# Shaping a minibinder against a Lentilactobacillus bacteriocin

The binder covers one face of a β-sheet on a bacteriocin from Lentilactobacillus. Aromatic side chains and leucines lie across this face, lysines and an arginine give it a positively charged rim, and a hydrophobic helix near the target's N terminus lies alongside. The binder has 65 residues, arranged as two helices and a C-terminal loop.

Target sequence: MKTKTFLVTAALSAGLCFGMTTTNTQAASWHKGTPAALRGHWTSHKYWQYGYWNYNTSVISKHMLDSMIHAIGSSSDAIMPTIWRPKYRYLGNHLYTIKGMGLGGFKAHSWIKWQNHHSILIKPAPKTKALHYYR

Starting binder: DEILEIAKEIIDILFDIEDKLDEEIEKTKDSKVKKELEKIADSVDKEIDALELYLVKNNPDAIFN

In silico complex, binder last:
């Protein structure tokens, strides 16, 4: 007996019903590309992980979100989490969701909160912590 | 609140299901099976979209936490 399957089914039904009660007046439309205000070259604060100080860069262009992790003092290549063929929608409160194709054909999801012309927050994937980025 | 926490748990499960569907779609060679899996993935994606709106409307920080 799969109790988790039942709970997932009930939860999915509730989510659809709840979403429908508000979709006619507040539905966010999906747009090709990335938000123009977010485009540019962004650099994160430094953080300690896996024995290195790291910082991330994110280059947001019209048709791609190109991110790298830089480990200071490491000779390794940077990891390149990229979103191809992005689309985005505005969720209100300066929050954007961006999704598209990631490596291996997997769907990628990122969230960006605009703070001002020099500062954004990026949550790069589900179940990740958002980092502060500057330009 | 408890409903918001349940919605957070559900959307995380939906992301896991989407990842597994993407993996199976990549591995599947039968075009009919692949097409059916893609339909299921599209349905999951729409449910993620709906829960995302619910979470943000009730707490903008729900996505970032």
């Amino acid at each position: 007996m799969k109790t988790k399957t039942f709970l997932v089914t009930a939860a999915l039904s509730a989510g659809l019903c709840f979403g429908m009660t508000t979709t006619n007046t507040q539905a966010a439309s999906w747009h090709k590309g990335t938000p123009a205000a977010l485009r540019g070259h962004w650099t994160s604060h430094k953080y300690w992980q896996y024995g290195y100080w790291n910082y991330n860069t994110s280059v947001i262009s019209k048709h791609m979100l190109d991110s790298m992790i830089h480990a200071i003092g490491s000779s390794s290549d940077a990891i390149m989490p990229t979103i191809w063929r992005p689309k985005y929608r505005y969720l209100g409160n300066h929050l954007y969701t961006i999704k598209g194709m990631g490596l291996g054909g997997f769907k990628a999801h990122s969230w960006i909160k605009w703070q001002n012309h020099h500062s954004i927050l990026i949550k790069p994937a589900p179940k990740t912590k958002a980092l502060h980025y500057y330009r | 609140d408890e409903i918001l926490e349940i919605a957070k748990e559900i959307i995380d499960i939906l992301f896991d299901i989407e990842d597994k569907l993407d993996e199976e779609i990549e591995k599947t060679k039968d075009s009919k099976v692949k097409k059916e899996l893609e339909k299921i993935a599209d349905s999951v994606d729409k449910e993620i979209d709906a829960l995302e709106l619910y979470l943000v409307k009730n707490n903008p920080d729900a996505i970032f936490n």

All structures and binding effects here are computed and would need confirming by experiment. Each variant makes a swap in the parent sequence, meaning the best design so far, and is compared with it. A swap is carried forward only where stated.

## The aromatic face of the sheet

What does F64M do in the binder's C-terminal loop?

Prediction: Predicted binding is improved, and this variant becomes the parent sequence. Phe64 rests against the target's Leu95, Trp111, Ile112, Lys113, Leu121, Lys123 and Ala130. Met64 keeps Leu95, Trp111, Leu121 and Lys123 and gives up the rest. Elsewhere, binder Leu53 gains contact with target Leu91, while binder Asp45 loses its salt bridge to target Lys107. Flexible methionine may settle into this largely hydrophobic patch more comfortably than a rigid ring, even though it touches less of the target.

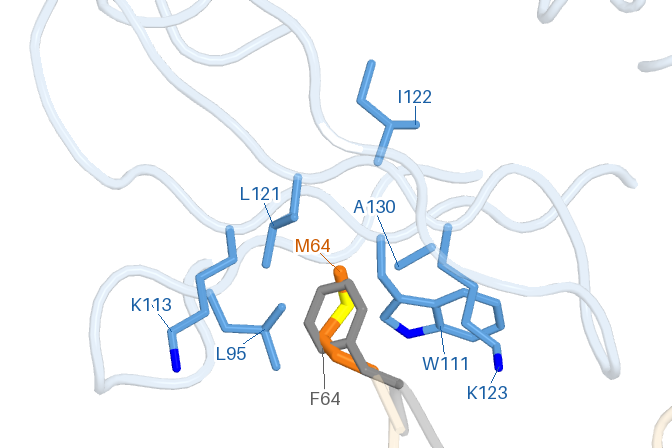
F64M is shown with the old side chain in gray, the new one in orange and target residues, including Leu95, Trp111, Leu121 and Lys123, in blue. Each close-up shows one of several predicted models, with close polar atoms joined by dashes; some don't hold up in repeat predictions, and the text doesn't count them.

How does F15H fare in the binder's first helix?

Prediction: Predicted binding is much weaker, so Phe15 stays. The phenyl ring lies against target His109, Trp111 and Pro126. His15 still meets Trp111 and Pro126 and forms a hydrogen bond to His109, but hydrogen bonds from binder Glu18 to target His109 and from binder Glu52 to target Thr97 disappear. A likely explanation is that the smaller, polar ring is costly to bury here, and its new bond does not repay the disturbance around it.

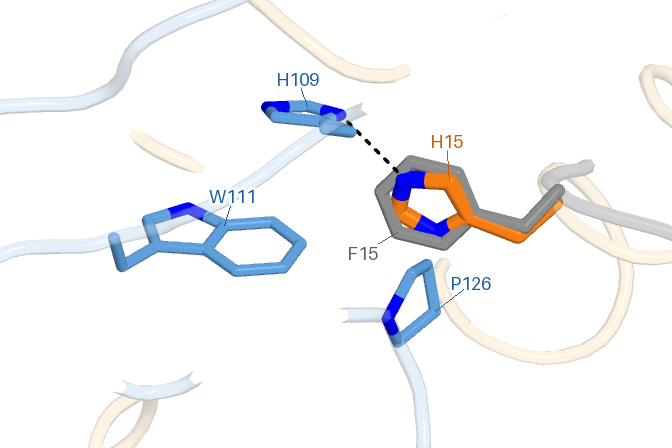
F15H is shown with target His109, Trp111 and Pro126.

What follows from I11F, one turn earlier on that helix?

Prediction: This swap is predicted to strengthen binding, and it joins F64M in the parent sequence. Ile11 has no lasting contact with the target, whereas Phe11 reaches target Trp111. Binder Glu23 also gains contact with target Phe106, although binder Asp49 loses its salt bridge to target Arg89 and binder Leu53 leaves target Leu91. The larger ring plausibly extends the nonpolar cover that binder Phe15, Ile63 and Met64 already give the tryptophan.

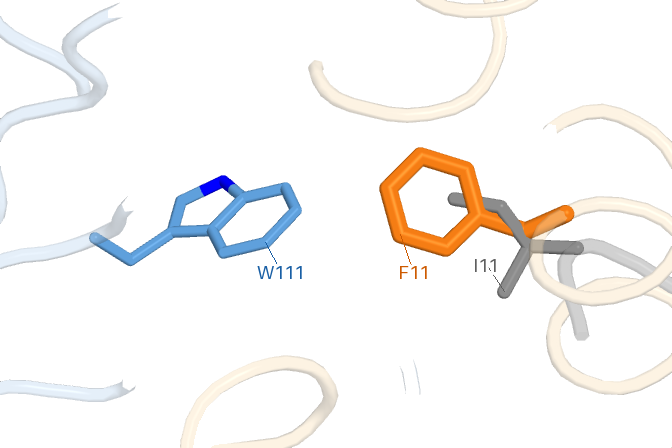
I11F is shown beside target Trp111.

## The charged rim and its surroundings

Does D45N, which removes a charge from the binder's second helix, matter?

Prediction: Predicted binding is essentially unchanged. Asp45 forms a salt bridge with target Lys99, and Asn45 replaces it with a hydrogen bond. Binder Asp49 also stops packing against target Arg89. A neutral polar partner for the lysine appears to serve about as well at this position.

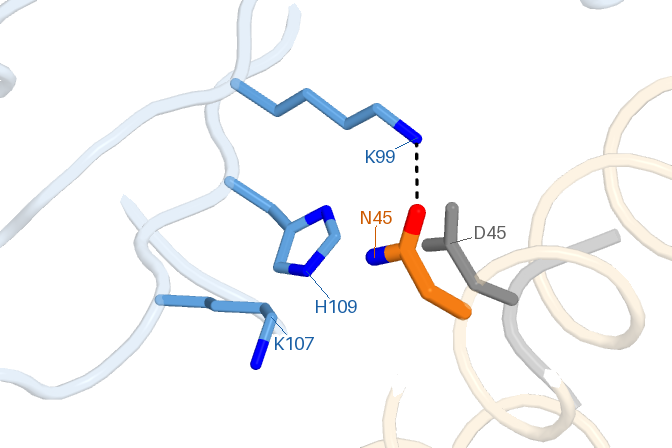
D45N is shown with target Lys99, Lys107 and His109.

What about E9R, a charge reversal in the first helix?

Prediction: The calculation has no clear preference. Neither Glu9 nor Arg9 holds a steady contact with the target, which may explain the tolerance. Binder Ile10 loses touch with target Ala11, and binder Asp22 loses a salt bridge to target Lys107, at no evident net cost.

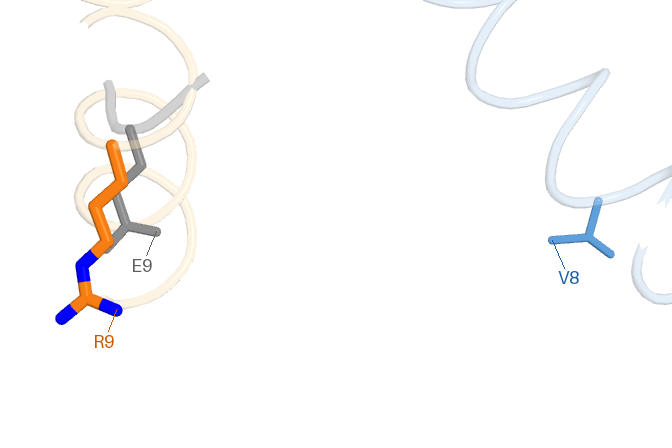
E9R is shown with target Val8.

How does E23D, a shorter acid later in the first helix, compare?

Prediction: It performs about like the parent sequence in silico. Glu23 and Asp23 both lean on target Phe106, so the swap preserves the contact as well as the charge.

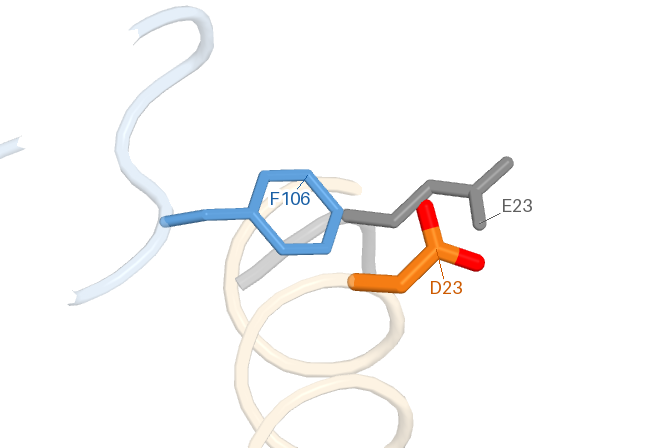
E23D is shown beside target Phe106.

What happens when D12L makes a first-helix position nonpolar?

Prediction: Predicted binding stays about the same. Asp12 touches target Lys127, and Leu12 touches both that lysine and Pro126. Meanwhile, binder Tyr54 parts from target Phe18, and binder Ile63 loses its backbone hydrogen bond to target Lys123. The gain and the losses may offset one another.

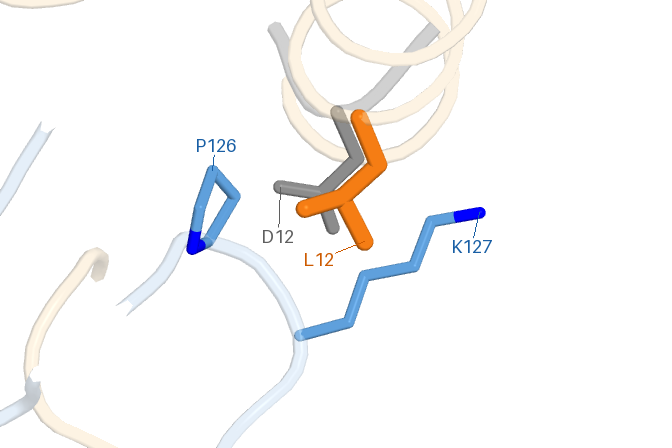
D12L is shown with target Pro126 and Lys127.

Does K46R in the second helix make a difference?

Prediction: Computed binding is effectively unchanged. Neither Lys46 nor Arg46 engages the target consistently, and the positive charge is retained, so the interface has little to respond to.

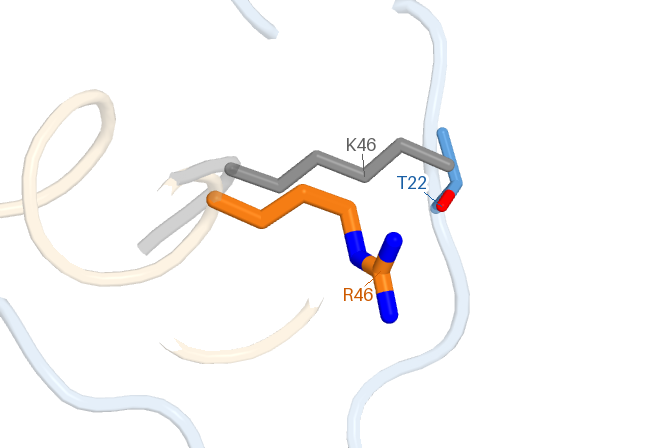
K46R is shown with target Thr22.

## The target's N-terminal helix and the edge of the sheet

What is the effect of I10V, which trims a side chain in the binder's first helix?

Prediction: Predicted binding holds level. Val10 sits against target Ala11 just as Ile10 does, suggesting that isoleucine's extra carbon adds little here.

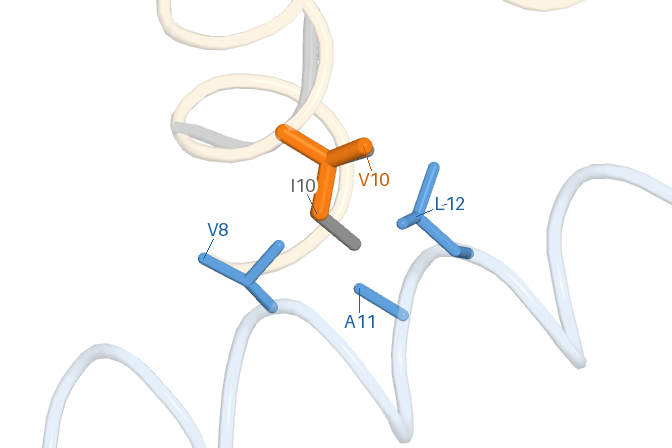
I10V is shown with target Val8, Ala11 and Leu12.

How does the binder respond to E47M in its second helix?

Prediction: The swap is neither favored nor disfavored by the calculation. Glu47 lies against target Leu16, while Met47 meets Gly15 instead. Binder Glu18 gains packing with target His109, as does binder Ile63 with target Lys123. Methionine would seem to suit the target's hydrophobic helix, but the rearranged contacts bring no clear computed benefit.

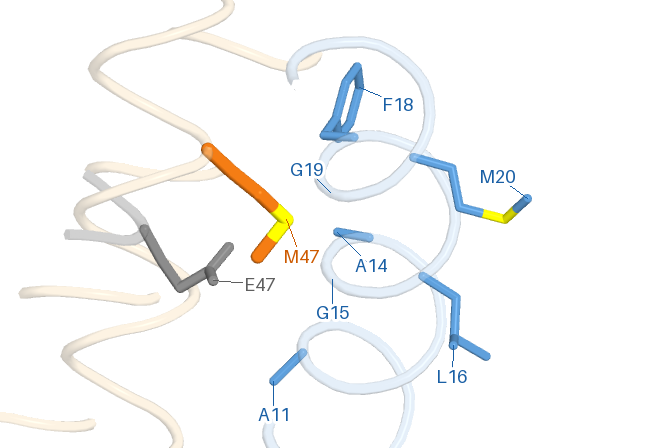
E47M is shown with a stretch of the target that includes Gly15, Leu16 and Gly19.

What does I6K do by placing a charge near the binder's N terminus?

Prediction: There is little change in predicted binding. Ile6 contacts target Leu7, and Lys6 finds no stable partner. Contacts between binder Glu23 and target Phe106 and between binder Tyr54 and target Phe18 also lapse, suggesting that these outlying interactions contribute little.

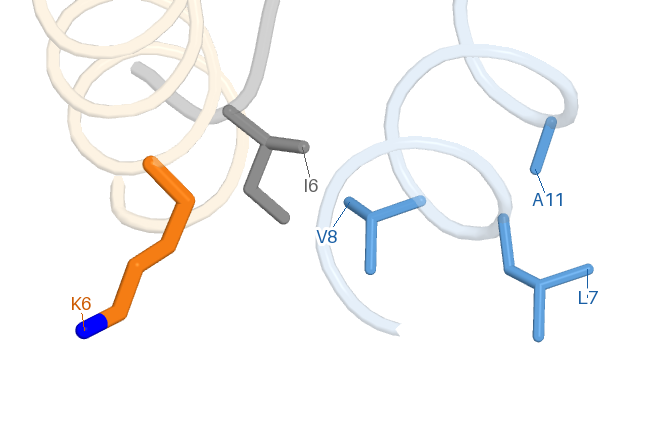
I6K is shown with target Leu7, Val8 and Ala11.

And I6L, which keeps that position hydrophobic?

Prediction: This variant roughly matches the parent sequence in silico. Leu6 differs from isoleucine only in its branching, yet it also loses the contact with target Leu7. That contact again looks dispensable.

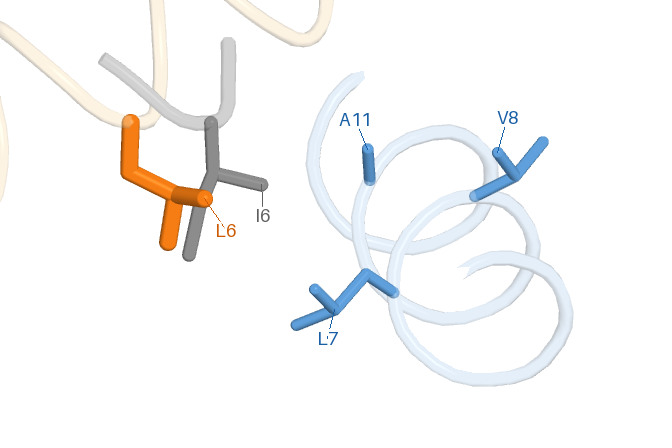
I6L is shown with target Leu7, Val8 and Ala11.

What comes of I10T, which introduces a hydroxyl into the first helix?

Prediction: Predicted binding is about the same. Ile10's contact with target Ala11 gives way to a glancing touch between Thr10 and target Val8. Binder Lys8 also comes close to target Lys123. Lost packing and neighboring positive charges might both be expected to hurt, so the contacts do not readily explain the result.

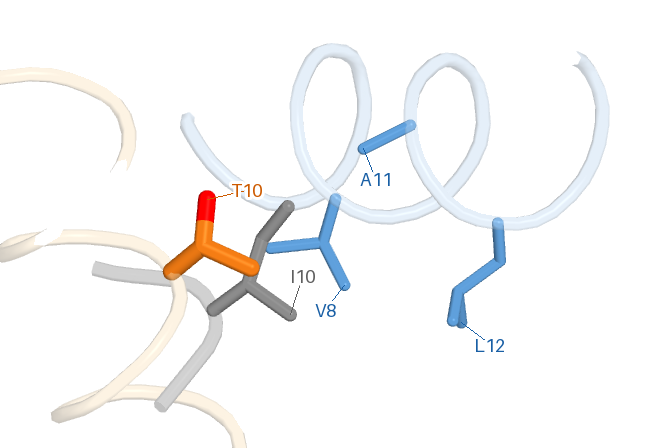
I10T is shown with target Val8, Ala11 and Leu12.

Does E26Y, near the end of the first helix, alter anything?

Prediction: No real shift in binding is predicted. Glu26 only grazes Gly104 in a target loop, and Tyr26 does the same. The aromatic ring apparently finds little surface to cover.

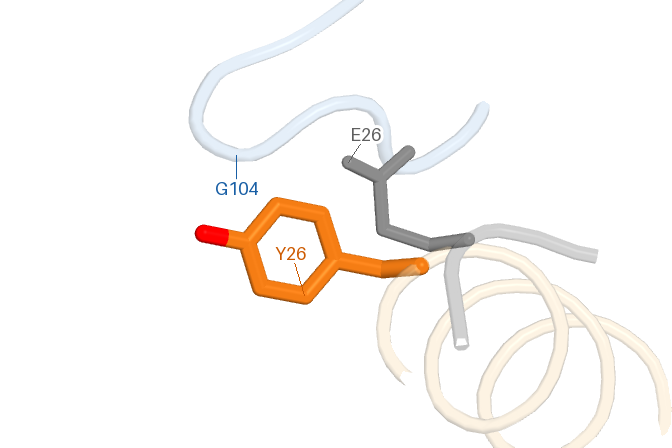
E26Y is shown beside target Gly104.

How does A50Q, a longer and polar side chain in the second helix, perform?

Prediction: Modelled binding is comparable to that of the parent sequence. Ala50 fits against target Gly19, whereas Gln50 just brushes target Thr22 and Thr23. Binder Tyr54 also loses contact with target Phe18. This margin of the interface seems loose enough to accept either side chain.

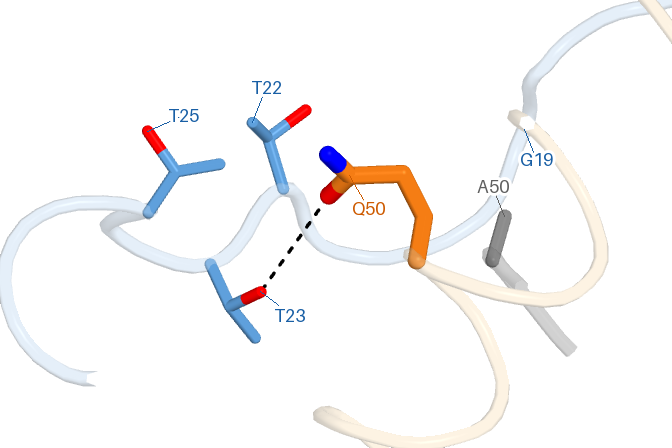
A50Q is shown with target Gly19, Thr22, Thr23 and Thr25.

What if D45E lengthens an acid in the second helix?

Prediction: Predicted binding remains much as before. Glu45 keeps Asp45's salt bridge to target Lys99 and adds packing against that lysine and Lys107, while binder Asp49 loses its packing with target Arg89. Together with D45N, this suggests that several polar side chains can partner Lys99 about equally well.

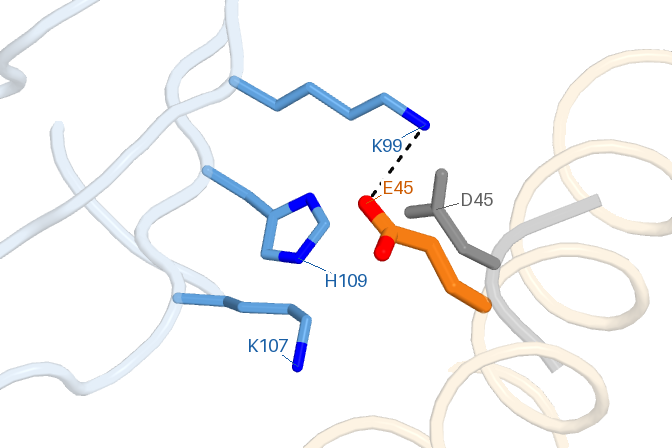
D45E is shown with target Lys99, Lys107 and His109.

What if E47D shortens a nearby acid?

Prediction: The calculation treats the two sequences about alike. Asp47 retains both the charge of Glu47 and its contact with target Leu16, so the extra reach appears unnecessary.

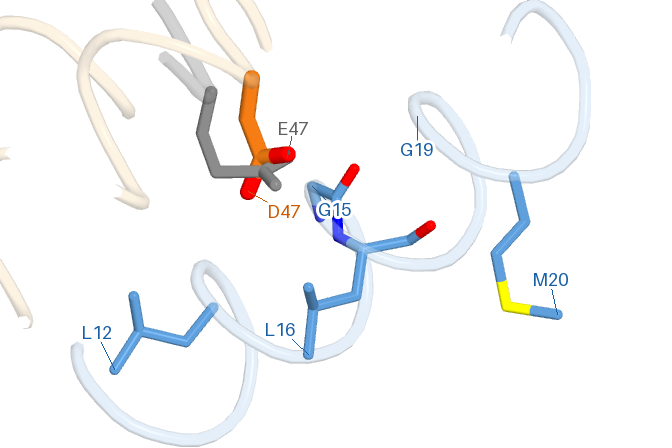
E47D is shown with target Leu12, Gly15, Leu16, Gly19 and Met20.

How does I6M, an unbranched side chain early in the first helix, turn out?

Prediction: Predicted binding is essentially unchanged. Met6 does not maintain Ile6's contact with target Leu7, while binder Glu47 gains a hydrogen bond to the backbone of target Leu16. As with lysine and leucine here, letting go of Leu7 carries no apparent penalty.

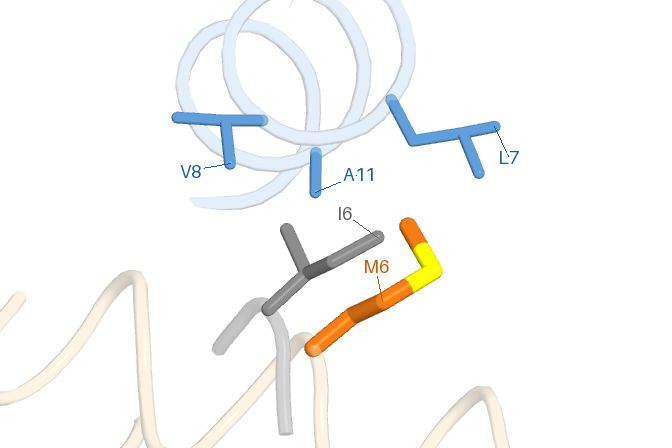
I6M is shown with target Leu7, Val8 and Ala11.

What does reversing a first-helix charge with E23R do?

Prediction: The variant is on a par with the parent sequence in silico. Arg23 rests on target Phe106, as glutamate and aspartate do at this position. The contact probably depends little on the sign of the charge.

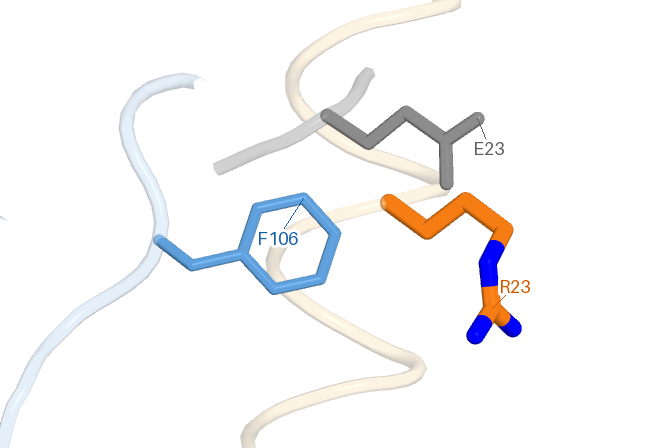
E23R is shown beside target Phe106.

## The whole interface

The best design by predicted binding carries F64M+I11F and outperforms the starting binder in silico. Its interface is modelled with confidence.

Final binder: DEILEIAKEIFDILFDIEDKLDEEIEKTKDSKVKKELEKIADSVDKEIDALELYLVKNNPDAIMN

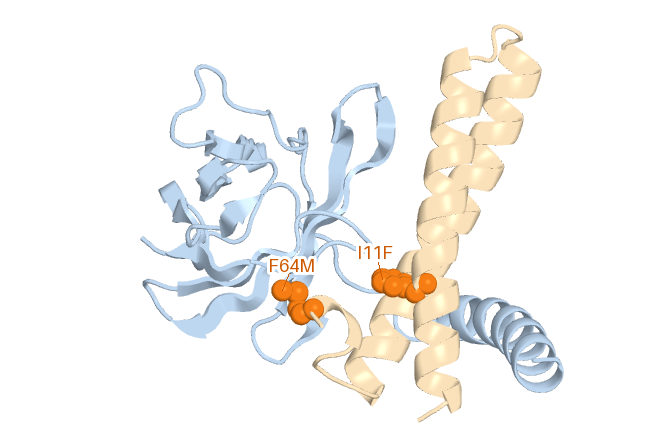
The final complex is shown with the target in pale blue, the binder in pale orange and the side chains changed by F64M+I11F as orange spheres.

The predictions favor a hydrophobic cluster around target Trp111, supplied by binder Phe11, Phe15, Ile63 and Met64. They prefer an aromatic ring that reaches the tryptophan at position 11, a nonpolar ring at position 15, and flexible methionine over phenylalanine at position 64. The clearest thing to avoid is histidine at position 15, even though it offers a hydrogen bond.

Around that cluster, the modelled binder meets the basic rim with acids. Binder Asp16, Asp22, Glu52 and Asp61 pair with target Lys127, Lys107, Arg89 and Lys113 respectively, and binder Asp45 and Asp49 share target Lys99. Of these, only position 45 is varied, and it accepts asparagine or glutamate, so the importance of the others is inferred from the structure alone.

Binder positions 6, 10, 47 and 50, along the target's helix, tolerate every swap tried without a clear gain, as do positions 9, 12, 23, 26 and 46. Extra contacts at these margins are a poor guide to predicted binding. What the calculation favors is well-fitted nonpolar packing on and around target Trp111.